Q: What surface does this nanobody cover on its target, a DUF2489 domain-containing protein?

The target sequence is MISDWTALTALVVSFIAYLEAKKMNKTGEAVQALCSVIDASEKTQTYLQRRAEGAGRDRETEYELAQEWSRAAFIISRINKDLSVRLDQKSQFWRNPETWDAGKGKKVDISLESVKQDAKRLMDSYA

The starting nanobody is QVQLQESGGGLVQAGGSLRLSCAASGNILSTYIMGWYRQAPGKEREFVAAITRRGNTAYADSVKGRFTISRDNAKNTVYLQMNSLKPEDTAVYYCASISLQYWGQGTQVTVSS

Backbone model:
Amino acid sequence: MISDWTALTALVVSFIAYLEAKKMNKTGEAVQALCSVIDASEKTQTYLQRRAEGAGRDRETEYELAQEWSRAAFIISRINKDLSVRLDQKSQFWRNPETWDAGKGKKVDISLESVKQDAKRLMDSYA
Amino acid sequence: QVQLQESGGGLVQAGGSLRLSCAASGNILSTYIMGWYRQAPGKEREFVAAITRRGNTAYADSVKGRFTISRDNAKNTVYLQMNSLKPEDTAVYYCASISLQYWGQGTQVTVSS
């Protein structure tokens, strides 16, 4: 379900324009951090949509998702430590999805709502 | 990494139009948000426009209503249609992967009075 992606990406690009107008992206860090979360989330949702449409499991793609979430967690670690931990959990999920499915633990929250909240938290770090 | 090649710059009279193109290559994540920046002599590089892969756009206030950013995802190409050009628009225009904060070599746009 990707019904709100257009609204989220409109918010993101408007916030990027705001940061640039205020000269708040001198090193590129703020925009890179925001984009890293959105990029990883978009790829995750695309994969989940393909799976919902009947595509088979693709371990290579799942490892790539893990790498993208690890990269996002790394970029964000100096900006928002709690957010970085949340993103690293998404990486660990994609590395070993069976562990999450087989255990008593809940699925890592990879919903669009979770992505919206993560993006808002990051934006608040720069507001 | 991403490779960016701008084209379409040149000399144009005030009130005229120009269309810039940027051919991009690289993985989908590095080209998800693309855009244009510009730098006039003696000034800092400034944001002009951005576009997401889904087509959402944003513009600097100085160009709203005159410039239109668009992209062709199949060709991985981004365009900047510049109308009602003013001498103040004279600058080197850089295509950018906004996601990576990476800029191309730039193309010169000169708007004469």
């Amino acid at each position: 379900m990707i019904s709100d992606w257009t609204a989220l990406t409109a918010l993101v690009v408007s916030f990027i324009a705001y940061l640039e107008a205020k000269k708040m992206n001198k090193t590129g860090e703020a925009v890179q951090a925001l984009c890293s979360v959105i990029d990883a989330s978009e790829k995750t949702q695309t994969y989940l949509q393909r799976r919902a449409e009947g595509a088979g499991r693709d371990r290579e793609t799942e490892y790539e998702l893990a790498q993208e979430w690890s990269r996002a967690a790394f970029i964000i670690s100096r900006i928002n430590k709690d957010l970085s931990v949340r993103l690293d959990q998404k990486s660990q999920f994609w590395r070993n999805p069976e562990t999450w499915d087989a255990g008593k633990g809940k699925k890592v929250d990879i919903s669009l709502e979770s992505v919206k909240q993560d993006a808002k938290r990051l934006m608040d770090s720069y507001a | 990494q991403v490779q960016l090649q701008e084209s379409g710059g040149g000399l144009v009279q005030a009130g005229g139009s120009l269309r810039l193109s940027c051919a991009a290559s690289g993985n989908i994540l590095s080209t998800y948000i693309m855009g244009w920046y510009r730098q006039a002599p003696g000034k800092e590089r400034e944001f002009v426009a951005a576009i997401t892969r889904r087509g959402n756009t944003a513009y600097a206030d100085s160009v709203k209503g005159r410039f239109t950013i668009s992209r062709d995802n199949a060709k991985n190409t981004v365009y900047l249609q510049m109308n009602s050009l003013k001498p103040e628009d004279t600058a080197v225009y850089y295509c950018a992967s906004i996601s990576l904060q990476y800029w191309g070599q730039g193309t010169q746009v000169t708007v004469s009075s």

A: It covers a largely helical surface, with the target's nonpolar V13, I16 and C35 bordered by charged E20, E42 and K43. All structures and binding outcomes here come from computation, not measurement. Numbering runs sequentially along each chain, with no antibody scheme. Each mutant is built on and compared with the incumbent, the best design so far.

Q: What does N56F do in the binder's CDR2?

A: Computed binding goes down. N56 hydrogen-bonds to the target's T9 and rests against T9 and A10. Phenylalanine cannot make that bond and may be too bulky here, though the mutant has no reliable placement to confirm this.

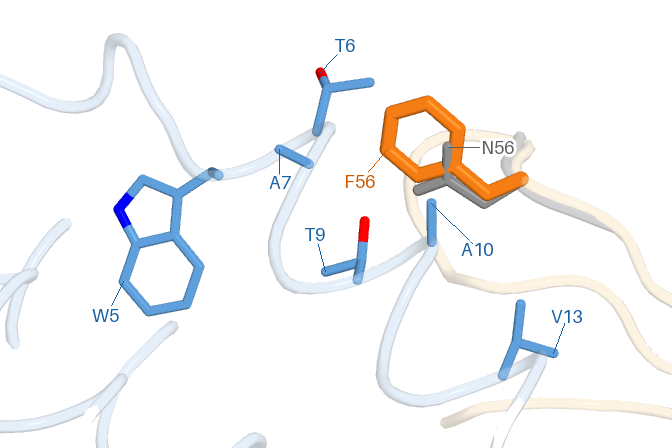
N56F near target T6, T9 and A10, with the old side chain gray, the new one orange and target residues blue. Dashes in these pictures mark polar contacts in a single prediction; the text follows the consensus of the predictions, so the two can differ.

Q: And L29Y, in CDR1?

A: It ranks far lower. L29 lies against the target's K43, and with tyrosine the model cannot settle on a binding position. A larger, rigid ring may fit poorly beside that lysine.

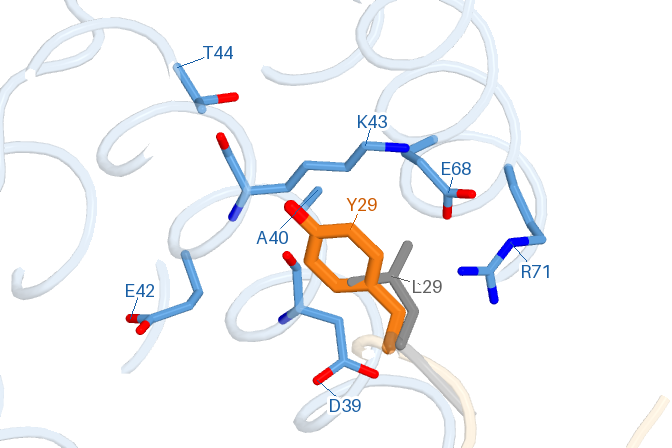
L29Y beside target D39, E42 and K43.

Q: How does L100N fare in CDR3?

A: It underperforms badly in silico. L100 only grazes the target's Q32, and the asparagine mutant has no dependable docked structure. So slight a contact does not explain so large a drop.

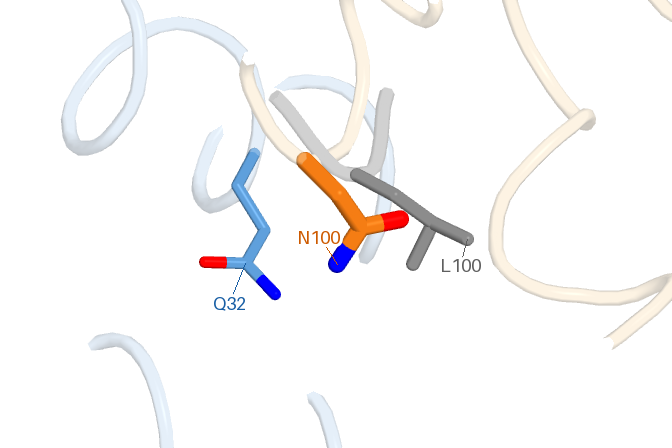
L100N with target Q32.

Q: What about I98V in the same loop?

A: This mutant is predicted to bind much more weakly. I98 leans on the target's I16. Valine is one carbon shorter and may fail to reach it in this arrangement, but the mutant's placement is uncertain.

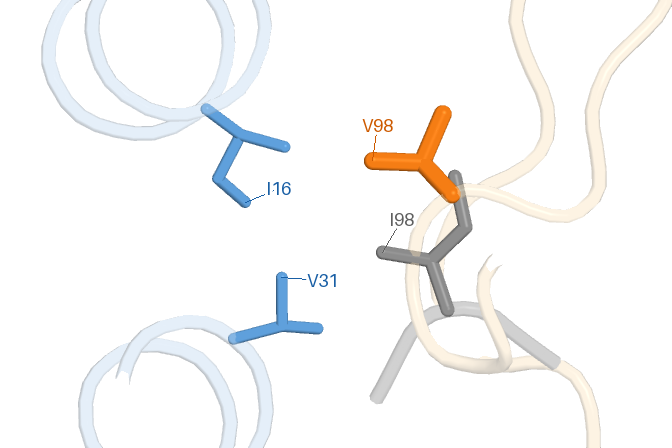
I98V near target I16 and V31.

Q: Back in CDR2, what does N56R give?

A: A design far less likely to bind, by the model. No trustworthy contacts replace those of N56 with target T9 and A10. A long, charged side chain probably suits these small, uncharged residues poorly.

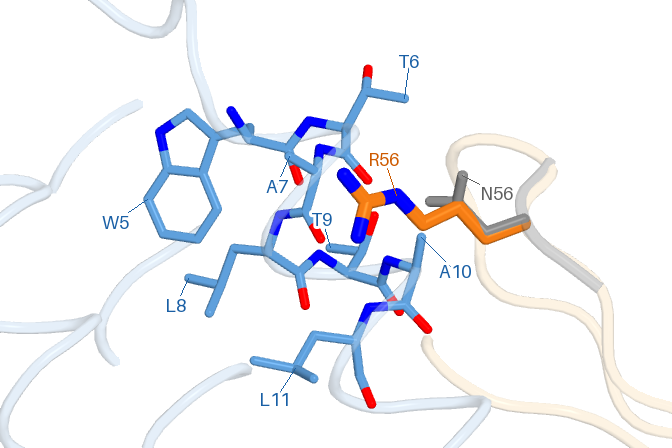
N56R alongside target T6, T9 and A10.

Q: What happens with Y32V+I33L+T52S+I98E, spanning all three loops?

A: Computed binding falls sharply, and no clear complex emerges. In the incumbent, Y32 meets target T9 and E42, I33 meets I16 and C35, T52 meets V13, and I98 meets I16. Putting glutamate beside nonpolar I16 could be costly, but the four swaps cannot be separated.

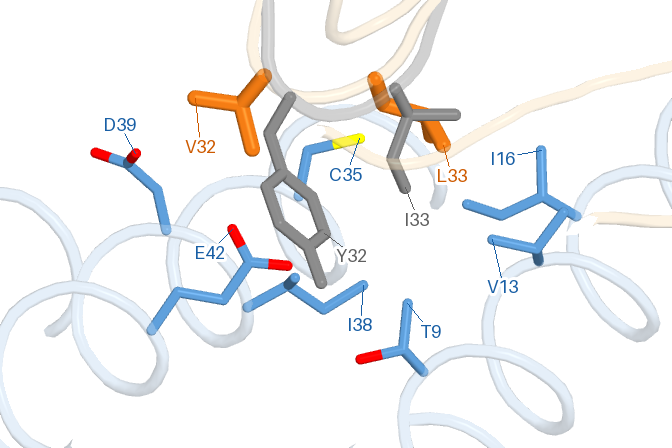
I33L and Y32V among target T9, I16, C35 and E42.

Q: And N56I?

A: It ranks far higher and becomes the incumbent. Isoleucine gives up the hydrogen bond to target T9 but nestles against T6, T9 and A10. Their methyl groups plausibly favor a compact, branched hydrocarbon over asparagine, phenylalanine or arginine. Elsewhere, binder R45 gains a backbone hydrogen bond to target K23, while binder T52 loses touch with V13.

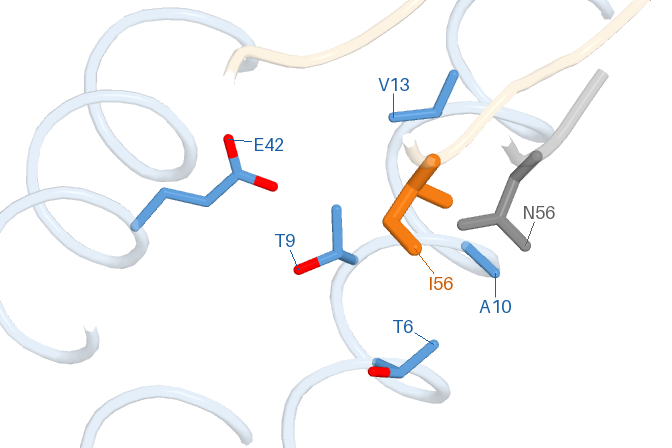
N56I with target T6, T9, A10 and V13.

Q: How does Y32K+A58S+Y59N+S99Q compare?

A: It is predicted to bind far more weakly, with no secure placement. The incumbent's Y32 now sits against target D39, and its S99 hydrogen-bonds to that same aspartate. Binder A58 touches target V13, and Y59 just brushes A17. Disturbing the D39 contacts may matter, though no single swap can be blamed.

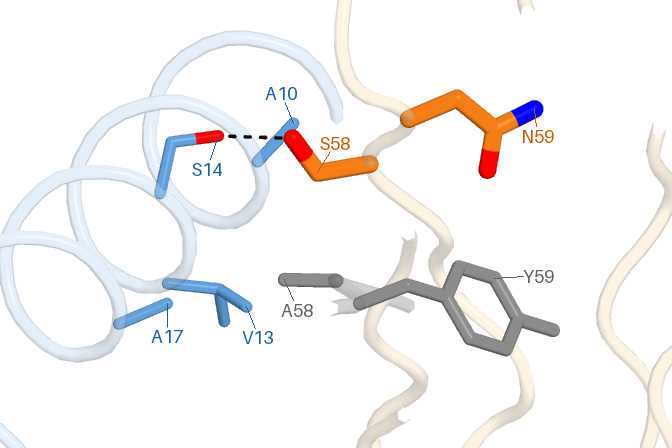
A58S and Y59N near target V13 and A17.

Q: What does I98V do with I56 in place?

A: Computed binding goes up, making N56I+I98V the incumbent. Before this swap, I98 rests on target C35, no longer on I16. Valine keeps that contact, and binder L100 gains a backbone hydrogen bond to target Q32. The shorter side chain may let CDR3 settle closer. The same swap ranks far lower on the starting design, so its effect depends on the rest of the interface.

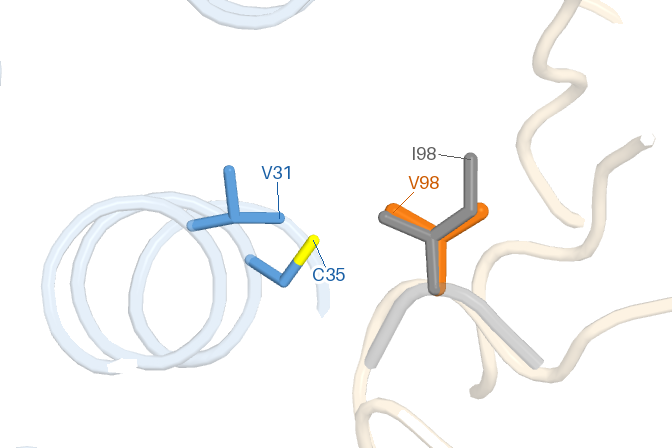
I98V beside target V31 and C35.

Q: What about R53K, in CDR2?

A: The mutant ranks much lower. R53 has a backbone hydrogen bond to target E42, whereas the lysine version cannot be placed reliably. Lysine keeps both the backbone and the positive charge, so that contact leaves the loss unexplained.

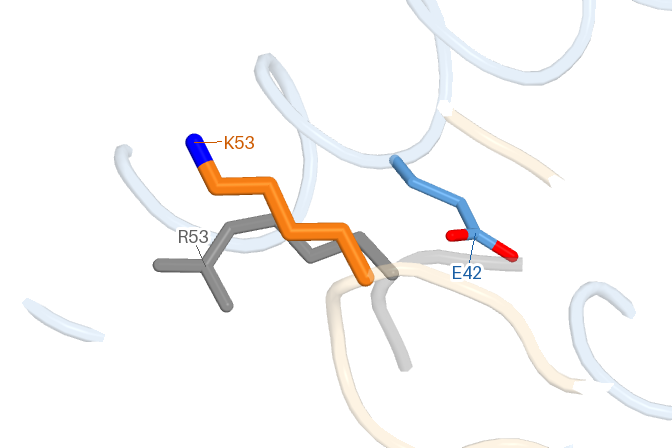
R53K with target E42.

Q: And T52M next door?

A: By the model, it is far less likely to bind. T52 now fits against target T9 and E42 and hydrogen-bonds to E42. Methionine is longer and has no hydroxyl, which may be why no convincing complex forms.

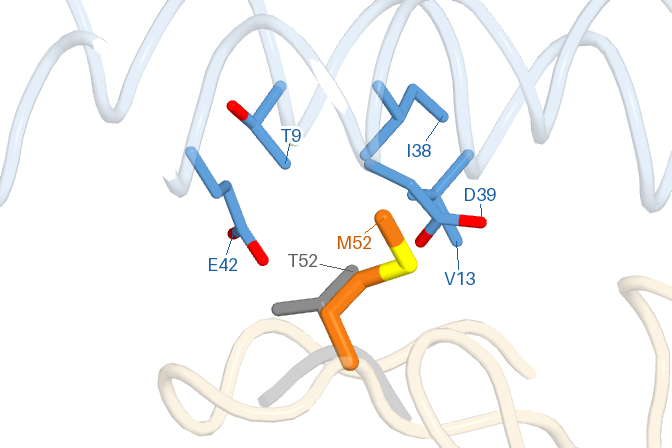
T52M among target T9, I38 and E42.

Q: How does I56R turn out?

A: It underperforms heavily in silico, leaving the binding position unresolved. The swap removes the isoleucine that covers target T6, T9 and A10. As with N56R, length and charge seem ill suited to this patch.

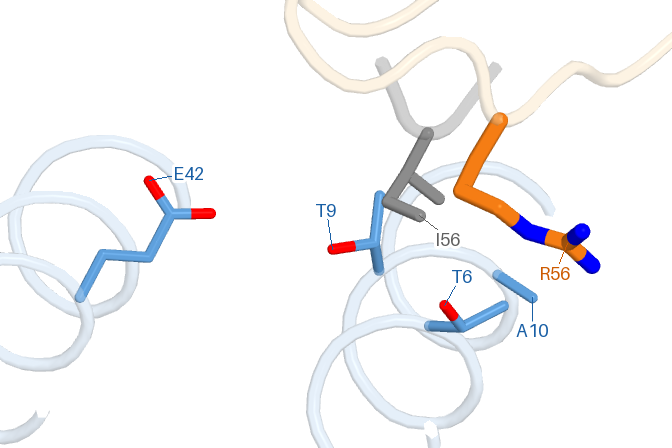
I56R near target T6, T9 and A10.

Q: What does T52N do?

A: Computed binding drops steeply. Asparagine can form hydrogen bonds, yet no dependable arrangement replaces threonine's contacts with target T9 and E42. Together with T52M, this suggests that threonine's short, branched shape and hydroxyl position matter more than polarity alone.

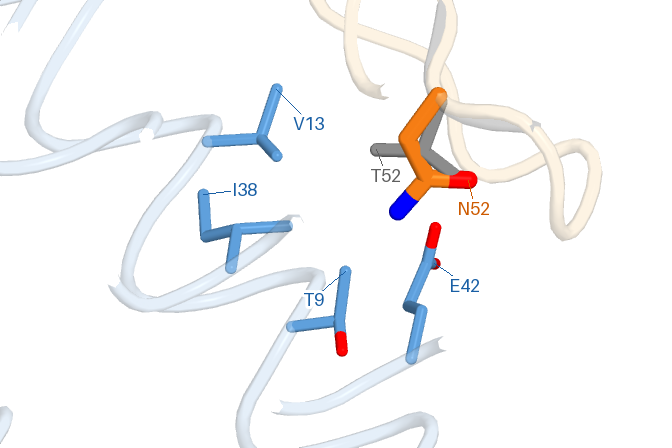
T52N beside target T9, V13, I38 and E42.

Q: And R54D, also in CDR2?

A: It ranks about level, so the incumbent stays. R54 lies along target E42 and Q45 and hydrogen-bonds to T46. Aspartate keeps only E42 as a partner, gaining a backbone hydrogen bond but bringing two negative charges close. The gains and costs may cancel.

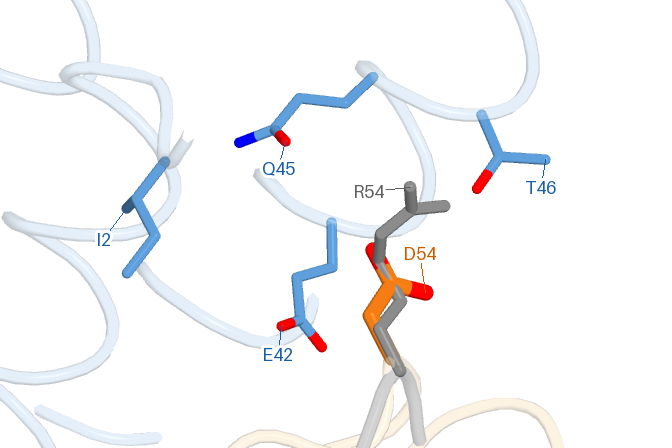
R54D with target E42, Q45 and T46.

Q: What comes of Y32F+T52I+R53Y+I56L?

A: Predicted binding is much weaker, with no well-defined complex. Y32 only skims target D39 and R71, but T52 and R53 both hydrogen-bond to target E42, and I56 covers the T9 patch. Losing the T52 hydroxyl is one possible cause, untested by this combination alone.

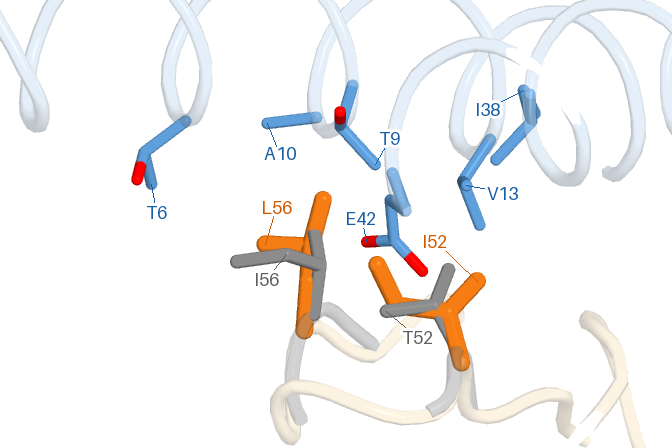
I56L and T52I among target T6, T9, A10 and E42.

Q: And Y32L+I33T+A50L+R54T, across CDR1 and CDR2?

A: This mutant outperforms the incumbent in silico and replaces it. L32 rests against target D39, which tyrosine hardly reaches. T33 trades isoleucine's contacts with target C35 and I38 for backbone and side-chain hydrogen bonds to D39. L50 reaches target V13 and I16, where alanine only grazes V13. T54 gives up target Q45 and T46 and hydrogen-bonds to E42 through both backbone and side chain.

Binder T52, R53 and I56 also gain packing against target I38, E42 and V13, respectively. Binder Y37 leaves E20, A58 leaves V13, and L100 loses its bond to Q32. Hydroxyls facing acids and leucine filling a nonpolar gap make chemical sense, but the credit belongs to the set.

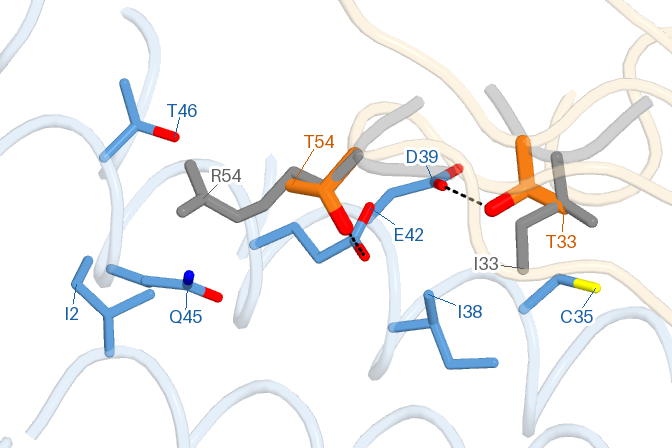
R54T and I33T near target C35, I38, D39 and E42.

Q: What does L100P do in CDR3?

A: It ranks far lower. L100 now lies against target R71, which proline scarcely touches. Neighboring binder S99 loses its hydrogen bonds to target Q32 and D39, instead resting on Q32 and bonding to R71. Binder L32 also loses D39, although A58 regains target V13. Proline's constrained backbone probably reshapes the loop.

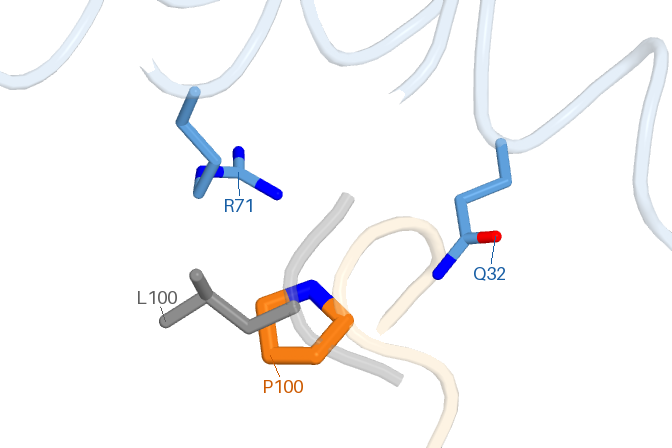
L100P with target Q32 and R71.

Q: Which design is best overall?

A: The one carrying Y32L+I33T+A50L+R54T+N56I+I98V. It is predicted to bind far more tightly than the start, and its interface is modelled with confidence.

Its sequence is QVQLQESGGGLVQAGGSLRLSCAASGNILSTLTMGWYRQAPGKEREFVALITRTGITAYADSVKGRFTISRDNAKNTVYLQMNSLKPEDTAVYYCASVSLQYWGQGTQVTVSS

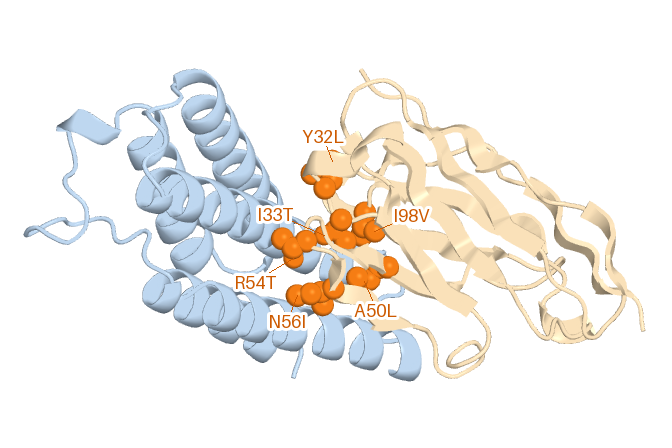
The whole final complex, with the target pale blue, the binder pale orange and side chains that differ from the start as orange spheres.

Q: What does this target want from a binder?

A: The predictions favor branched hydrocarbons on its nonpolar patches and small hydroxyl side chains at its acids. Binder I56, the clearest single gain, covers target T6, T9, A10 and V13. L50 meets target V13 and I16, and V98 meets V31 and C35, although valine helps only once I56 is present. Target D39 takes hydrogen bonds from binder T33 and S99, with L32 alongside, while E42 takes them from T52, T54 and the backbone of R53. The swaps at 32, 33, 50 and 54 are supported only as a group.

The predictions also favor keeping binder L29, T52, R53 and L100. They argue against arginine or phenylalanine at 56, methionine or asparagine at 52, asparagine or proline at 100, tyrosine at 29, and even the seemingly mild lysine at 53.